Student: The target is a protein from Mycobacteriaceae, annotated as an addiction module antitoxin. The site is a mostly helical surface that brings together stretches from near both ends of its sequence, and the binder is an antibody Fv.

Target sequence: MARVQLTDDAKDDIRGLDGSVRTRVLKDLKKLEVSPSQRGDPLGSRNSGNLTGLRKLYVGPNKGYRAVFAAEGDDLAVVMVVAARADAECYEMAVARLTLMSDQNQQSEMVGLLRSIMGH

Starting heavy and light chains: VH: QITLKESGPTLVKPTQTLTLTCTFSGFSLSTFEVGVSWIRQPPGKALEWLALIRWNNKKFNNPSLKSRLTVTKDTSKNQVVLTMTNMDPVDTATYYCARTVSSRVFGYWGQGTLVTVSS VL: DIQMTQSPSSLSTSVGDRVTITCRASQGLDFFLAWYQQKPGKAPKLLIYEVTKLFSGVASRFSGSGSGTDFTFTISSLQPEDVATYFCQQYLSIPLTFGQGTKLEIK

This is the structural model for those sequences.
Amino acid sequence: MARVQLTDDAKDDIRGLDGSVRTRVLKDLKKLEVSPSQRGDPLGSRNSGNLTGLRKLYVGPNKGYRAVFAAEGDDLAVVMVVAARADAECYEMAVARLTLMSDQNQQSEMVGLLRSIMGH
Amino acid sequence: QITLKESGPTLVKPTQTLTLTCTFSGFSLSTFEVGVSWIRQPPGKALEWLALIRWNNKKFNNPSLKSRLTVTKDTSKNQVVLTMTNMDPVDTATYYCARTVSSRVFGYWGQGTLVTVSS
Amino acid sequence: DIQMTQSPSSLSTSVGDRVTITCRASQGLDFFLAWYQQKPGKAPKLLIYEVTKLFSGVASRFSGSGSGTDFTFTISSLQPEDVATYFCQQYLSIPLTFGQGTKLEIK
């Protein structure tokens, strides 16, 4: 079973949800414990050139939200963004959050995975 | 090794402004997902959260203290500064700074400094 | 504001006993719940966060459980060095709030 981790920004996104929505989103995110690299869909199209390793999963009541995550095999999934499905900026949110991370030097598996997405 | 230390006046008169500095080592406030918070504890009472400033410059203040609180950082000096206006004897407490883990949980604490507000 | 209520307010028991402290929140917290230990004259120490996760260096005799509004902190076998006040914290919403504490003593 993979470990599912949330960035602090993803936790902030989740905190902003109504209680019943938040609880359902968290339940849906547990699905990433199984085969996270095969869950959801690749994020965006290849014409932007910045999509390797990012995936999205529809979550919450009526699948009204997107979770943007990265996976390392069957071992780790890191959720970076949770946003309303109608929010067109979830990709930009993920990129902005990854860009701020690029200047960090921490010793954790979460940071290691997120850094690998940026440092190709 | 992560350490934090609070410094500033230990005695303040009512209505004066309190300024406390948290100096820390073993981490930078530019480090991903790190935050520094101020928490106080009146003698014999529960902890009261005051303010939080994060690596990405997001700031949060306790609404019960409204505009009395200002928190700032100087990343190059490894310092966070709390300013609290219009001090009152009920503000007498031990003031702590702490480094976050998991965004809003406090894994590393300074030793605290007792601030007495008295005429 | 989310109110945190602990029970009991104080507890006296023997070395080796199992200790249980409860914390109730005025609304559901999901996983945004932590537990601290504080000895007299000292800063708090984080023991548990995300309801069940032990912080680095924390002994395995400490554990947490619960969901929704009801949370439990357990010491499986009380040790002499565990004499302290214990309290919970919610970190779902601003302002962050703490329980009033449970003072633990040894008979």

How should I read the results?

Tutor: All the structures and binding outcomes here are computed, and none comes from measurement. Residues are numbered sequentially along each chain, with no antibody numbering scheme. Each mutant is made from the working design, the best so far, and compared with it.

Student: Then take light F31M. In CDR-L1, Phe31 lies against the target's Leu6, Lys11 and Leu26. What does methionine do there?

Tutor: The mutant ranks far higher and becomes the working design. Met31 keeps both leucines and gives up Lys11. Elsewhere, light Asp30 settles against target Thr23, and heavy Ser30 gains a backbone hydrogen bond to target Ser102. A flexible hydrophobic side chain probably fits the leucine patch more comfortably than a rigid ring.

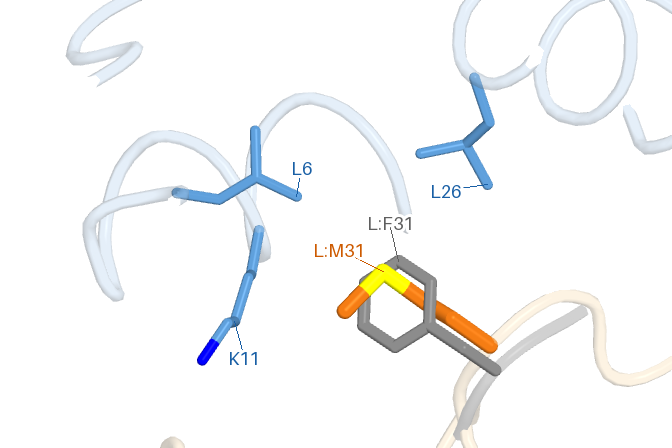
Light F31M, with the old side chain in gray, the new one in orange, and target Leu6, Lys11 and Leu26 in blue. Each close-up shows one of several predicted models, with close polar atoms joined by dashes; the text follows the consensus of the predictions, so the two can differ.

Student: What about heavy W55Q? Tryptophan at this CDR-H2 position only grazes target Leu100.

Tutor: It ranks higher, so Gln55 is carried forward with Met31. Glutamine just brushes target Leu100 and Ser102, while heavy Phe32 picks up target Val111 and light Leu92 picks up target Arg15. Its own contacts explain little, but removing a bulky, underused ring may let other residues sit closer.

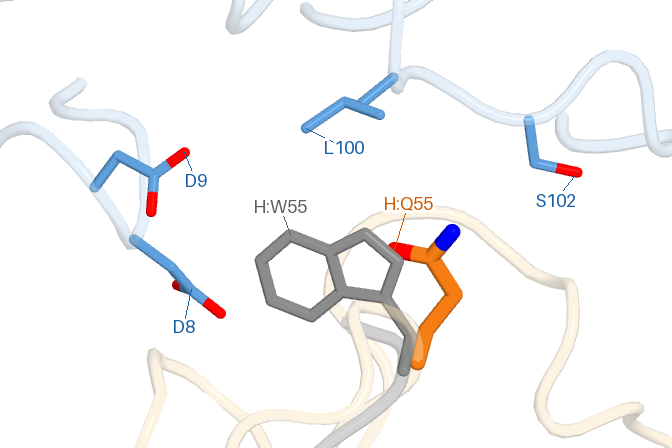
Heavy W55Q beside target Asp8, Asp9, Leu100 and Ser102.

Student: In CDR-H3, heavy Ser103 rests on target Asp8 and hydrogen-bonds to Arg15. How does S103T fare?

Tutor: It ranks far lower, and serine stays. Threonine keeps both contacts and adds target Lys11, which also forms a salt bridge with light Glu50. However, heavy Arg104 loses its salt bridge to target Asp12. The branched side chain may disturb the loop enough to displace that neighbor.

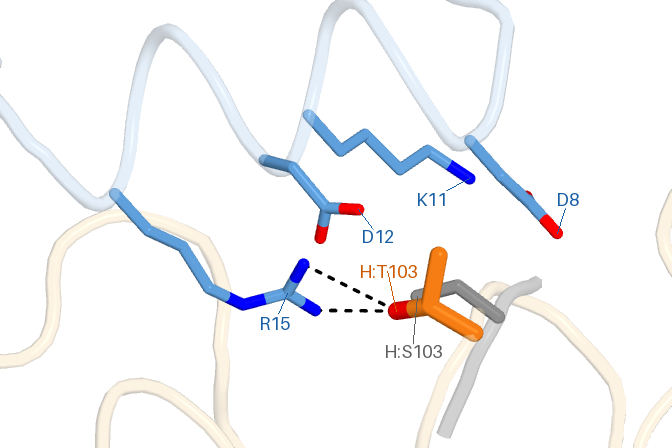
Heavy S103T among target Asp8, Lys11, Asp12 and Arg15.

Student: Heavy Glu33, in CDR-H1, touches target Thr7 and Asp8. It hydrogen-bonds to the backbone of Asp8, though the two negative charges sit close. What happens with E33H?

Tutor: That substitution ranks far lower. Histidine preserves the packing and the hydrogen bond, removes the like-charge pairing and even reaches target Met110. The contacts don't explain the drop, a reminder that relieving an apparent repulsion need not improve a design.

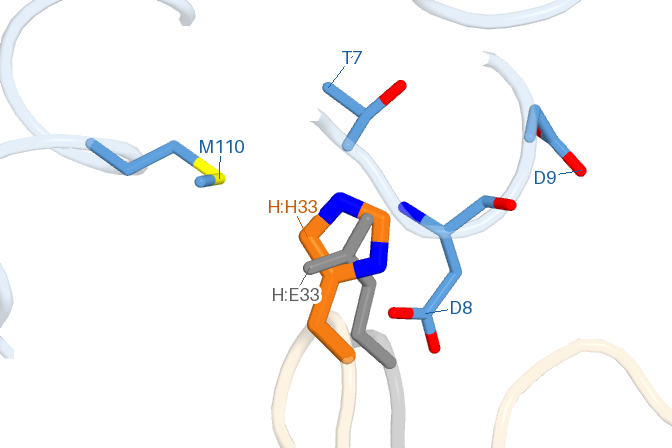
Heavy E33H with target Thr7, Asp8, Asp9 and Met110.

Student: Light Leu92, in CDR-L3, leans on target Arg15 and Arg22 and makes a backbone hydrogen bond to Arg15. What does L92E give?

Tutor: A mutant that ranks far lower. It has no reliably predicted placement on the target, so there are no new contacts to read. Glutamate looks complementary to two arginines, but arginine also has a hydrocarbon stem, and leucine's packing may matter more here than charge.

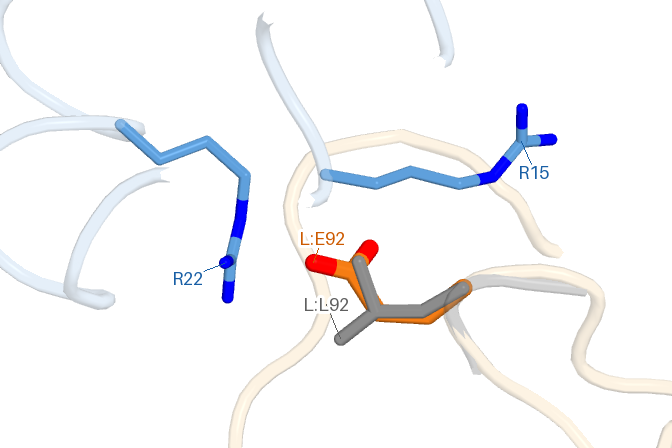
Light L92E laid onto the working design's pose, with target Arg15 and Arg22.

Student: Back in CDR-H2, heavy Arg54 forms a salt bridge with target Asp12. Where does R54E land?

Tutor: Far lower in the ranking. Glu54 finds no stable partner and the binder shifts. Heavy Phe32 leaves target Val111 and Leu114, and heavy Glu33 leaves Thr7. New links from heavy Ser103's backbone to target Arg15 and from light Glu50 to Lys11 don't make up for it. The likely cause is an acid facing an acidic patch.

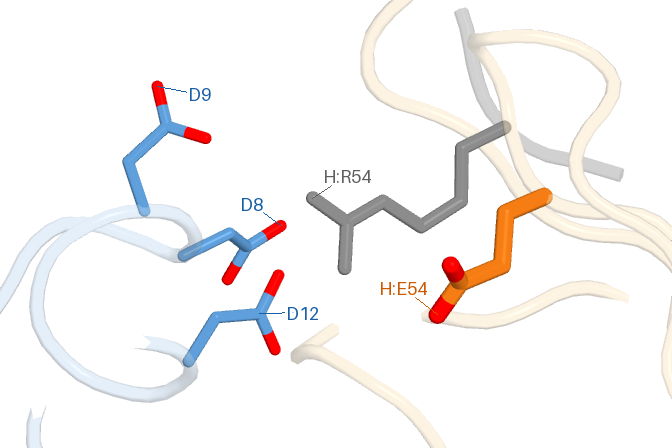
Heavy R54E near target Asp8, Asp9 and Asp12.

Student: Heavy Lys58 pairs with that same target Asp12. And K58D?

Tutor: This one also ranks far lower. The binder moves, and Asp58 ends up against target Glu72 and Gly73, hydrogen-bonded to the glycine's backbone. Heavy Phe32 loses target Leu114, and heavy Arg104 loses its bridge to Asp12. Together, the two charge reversals suggest that positive charge in CDR-H2 holds the binder in register.

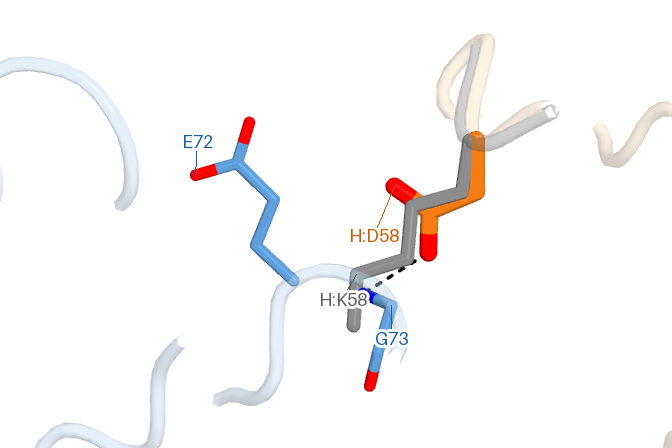
Heavy K58D with target Glu72 and Gly73, the old binder laid onto the new pose.

Student: Heavy Thr31, in CDR-H1, sits against target Gln106. How does T31N compare?

Tutor: The two rank about the same, and the working design keeps threonine. Asparagine touches Gln106 too, so either small polar side chain seems able to do the job.

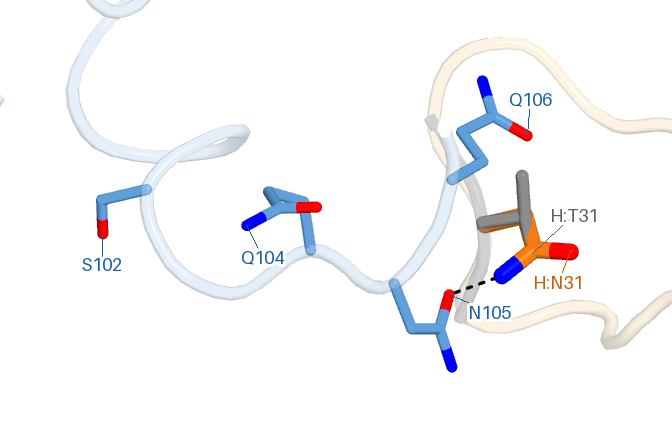
Heavy T31N alongside target Ser102, Gln104, Asn105 and Gln106.

Student: Return to light Leu92, with its packing on target Arg15 and Arg22 and its backbone bond to Arg15. What about L92G?

Tutor: Glycine ranks far lower. It scarcely reaches Arg15, and the pose changes. Light Tyr91 loses its backbone hydrogen bond to Arg15, and light Phe32 comes away from target Lys11. Since glutamate and glycine both fare badly, leucine's hydrophobic bulk is probably what counts, though glycine may also loosen the loop.

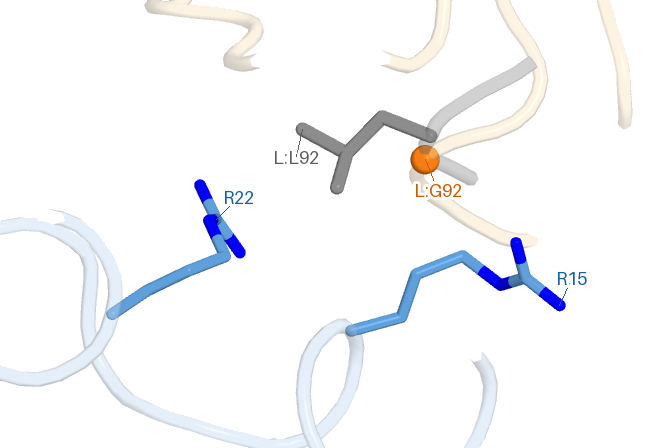
Light L92G next to target Arg15 and Arg22.

Student: Light Phe32, in CDR-L1, contacts target Lys11, Ile14 and Arg15. What is the result of F32V?

Tutor: It ranks far lower, and the predicted complex is too uncertain to describe. Valine is still hydrophobic, but it is presumably too short to span those helix residues as the ring does.

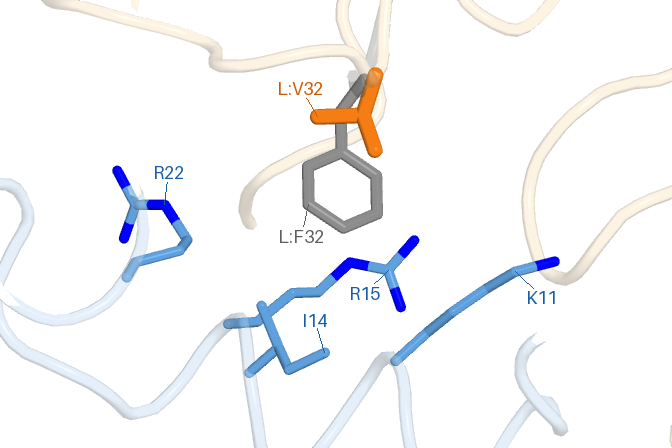
Light F32V placed on the working design's pose, with target Lys11, Ile14, Arg15 and Arg22.

Student: In the same loop, light Asp30 touches target Arg22, Thr23 and Leu26, with a salt bridge to the arginine and a hydrogen bond to the threonine. How does D30Y do?

Tutor: Tyrosine ranks far lower, again without a trustworthy pose. It cannot form the salt bridge, and its ring may crowd a spot that suits a short acid. This substitution alone can't separate charge from size.

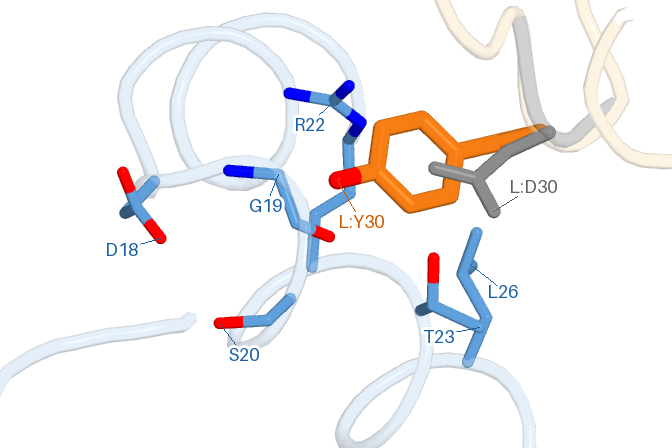
Light D30Y overlaid on the working design's pose, with target residues including Arg22, Thr23 and Leu26.

Student: Light Tyr91, in CDR-L3, meets target Arg15 through a backbone hydrogen bond. What does Y91R change?

Tutor: The mutant ranks lower and is set aside. Arg91 keeps the backbone bond but brings a positive charge close to target Lys11 and Arg15, and light Met31 loses Leu26. Hydrogen bonds do appear from heavy Thr31 to target Asp103, from heavy Gln55 to the backbone of Leu100, and from light Gly28's backbone to Arg22. Repulsion and lost packing probably outweigh them.

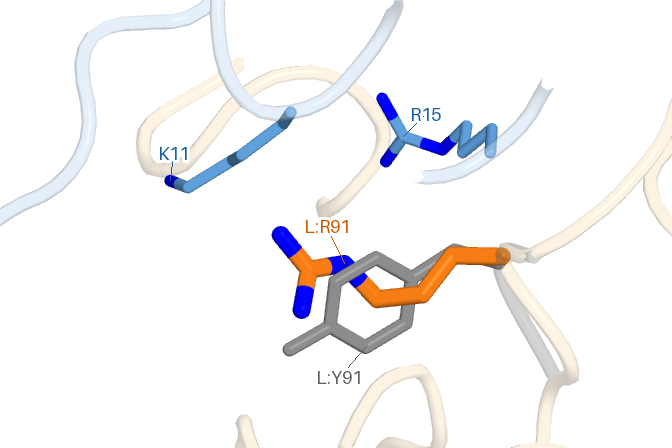
Light Y91R with target Lys11 and Arg15.

Student: And light Y91D, starting from that same tyrosine and its backbone bond to Arg15?

Tutor: Aspartate ranks higher and joins the working design. It keeps the backbone bond and adds a salt bridge to Arg15. Light Glu50 gains a bridge to target Lys11, while light Leu92 loses its backbone bond to Arg15. The hydrogen bonds from heavy Gln55 and light Gly28 appear here too, but since the arginine mutant shares them, matching the charge of Arg15 is the likelier explanation.

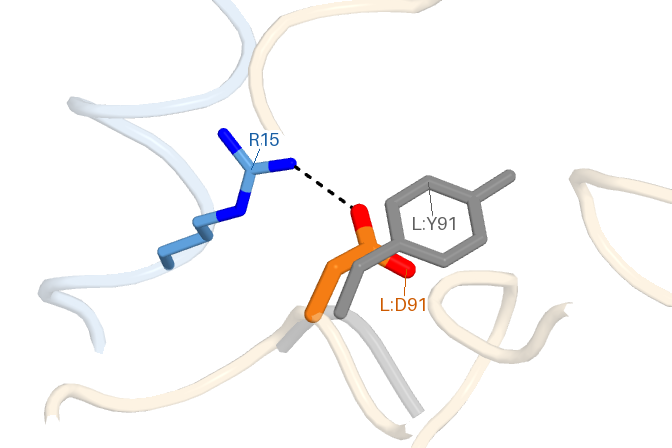
Light Y91D beside target Arg15.

Student: In this working design, heavy Ser103 still rests on target Asp8 and hydrogen-bonds to Arg15. What of S103Y?

Tutor: It ranks lower, so serine remains. Tyrosine lies across target Asp8, Asp12 and Arg15, and its hydrogen bond goes to Asp12 instead. Heavy Arg54 gains a bridge to Asp8 and is no longer near Arg15, but heavy Phe32 and Gln55 lose their hydrogen bonds to target Gln106 and Leu100. As with threonine, extra bulk seems to buy local contact at a cost elsewhere.

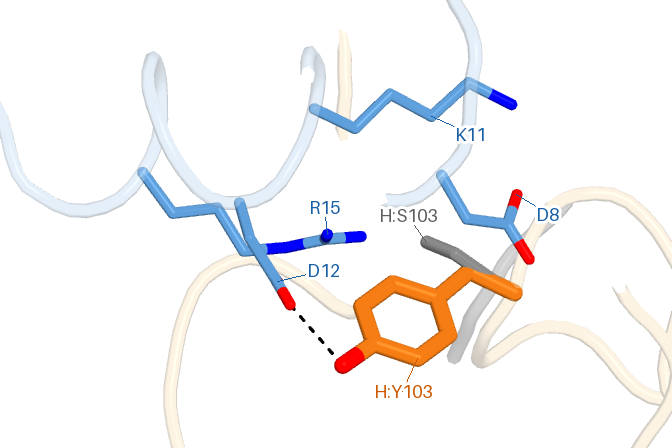
Heavy S103Y among target Asp8, Lys11, Asp12 and Arg15.

Student: Which design is best overall?

Tutor: The one with light F31M/Y91D and heavy W55Q. It ranks far higher than the start, and its interface is predicted with confidence.

Its sequences: VH: QITLKESGPTLVKPTQTLTLTCTFSGFSLSTFEVGVSWIRQPPGKALEWLALIRQNNKKFNNPSLKSRLTVTKDTSKNQVVLTMTNMDPVDTATYYCARTVSSRVFGYWGQGTLVTVSS VL: DIQMTQSPSSLSTSVGDRVTITCRASQGLDMFLAWYQQKPGKAPKLLIYEVTKLFSGVASRFSGSGSGTDFTFTISSLQPEDVATYFCQQDLSIPLTFGQGTKLEIK

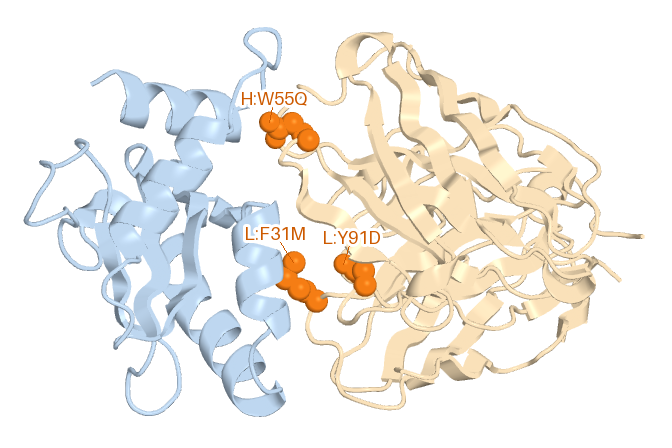
The whole final complex, with the target pale blue, the binder pale orange, and the side chains changed by light F31M/Y91D and heavy W55Q as orange spheres.

Student: So what does this target want from a binder?

Tutor: The predictions favor matching charge patch by patch. Light-chain acids face the target's basic residues: Asp30 with Arg22, Glu50 with Lys11, and Asp91 with Arg15. Heavy Arg54, Lys58 and Arg104 supply positive charge around target Asp12, with Lys58 also reaching Asp9.

They also favor hydrophobic side chains of particular shapes. On the light chain, that means flexible Met31 on target Leu6 and Leu26, aromatic Phe32 on Ile14 and Arg15, and Leu92 against Arg15 and Arg22. Heavy Phe32 covers target Met101, Val111 and Leu114, though no mutant tests it directly. Elsewhere on the heavy chain, they prefer a small serine at 103, glutamine over tryptophan at 55 and glutamate over histidine at 33, while 31 accepts threonine or asparagine.

They disfavor acids at heavy 54 and 58, added bulk at heavy 103, arginine at light 91, tyrosine at light 30, and giving up the packing of light 32 or 92, even for a charge that looks complementary.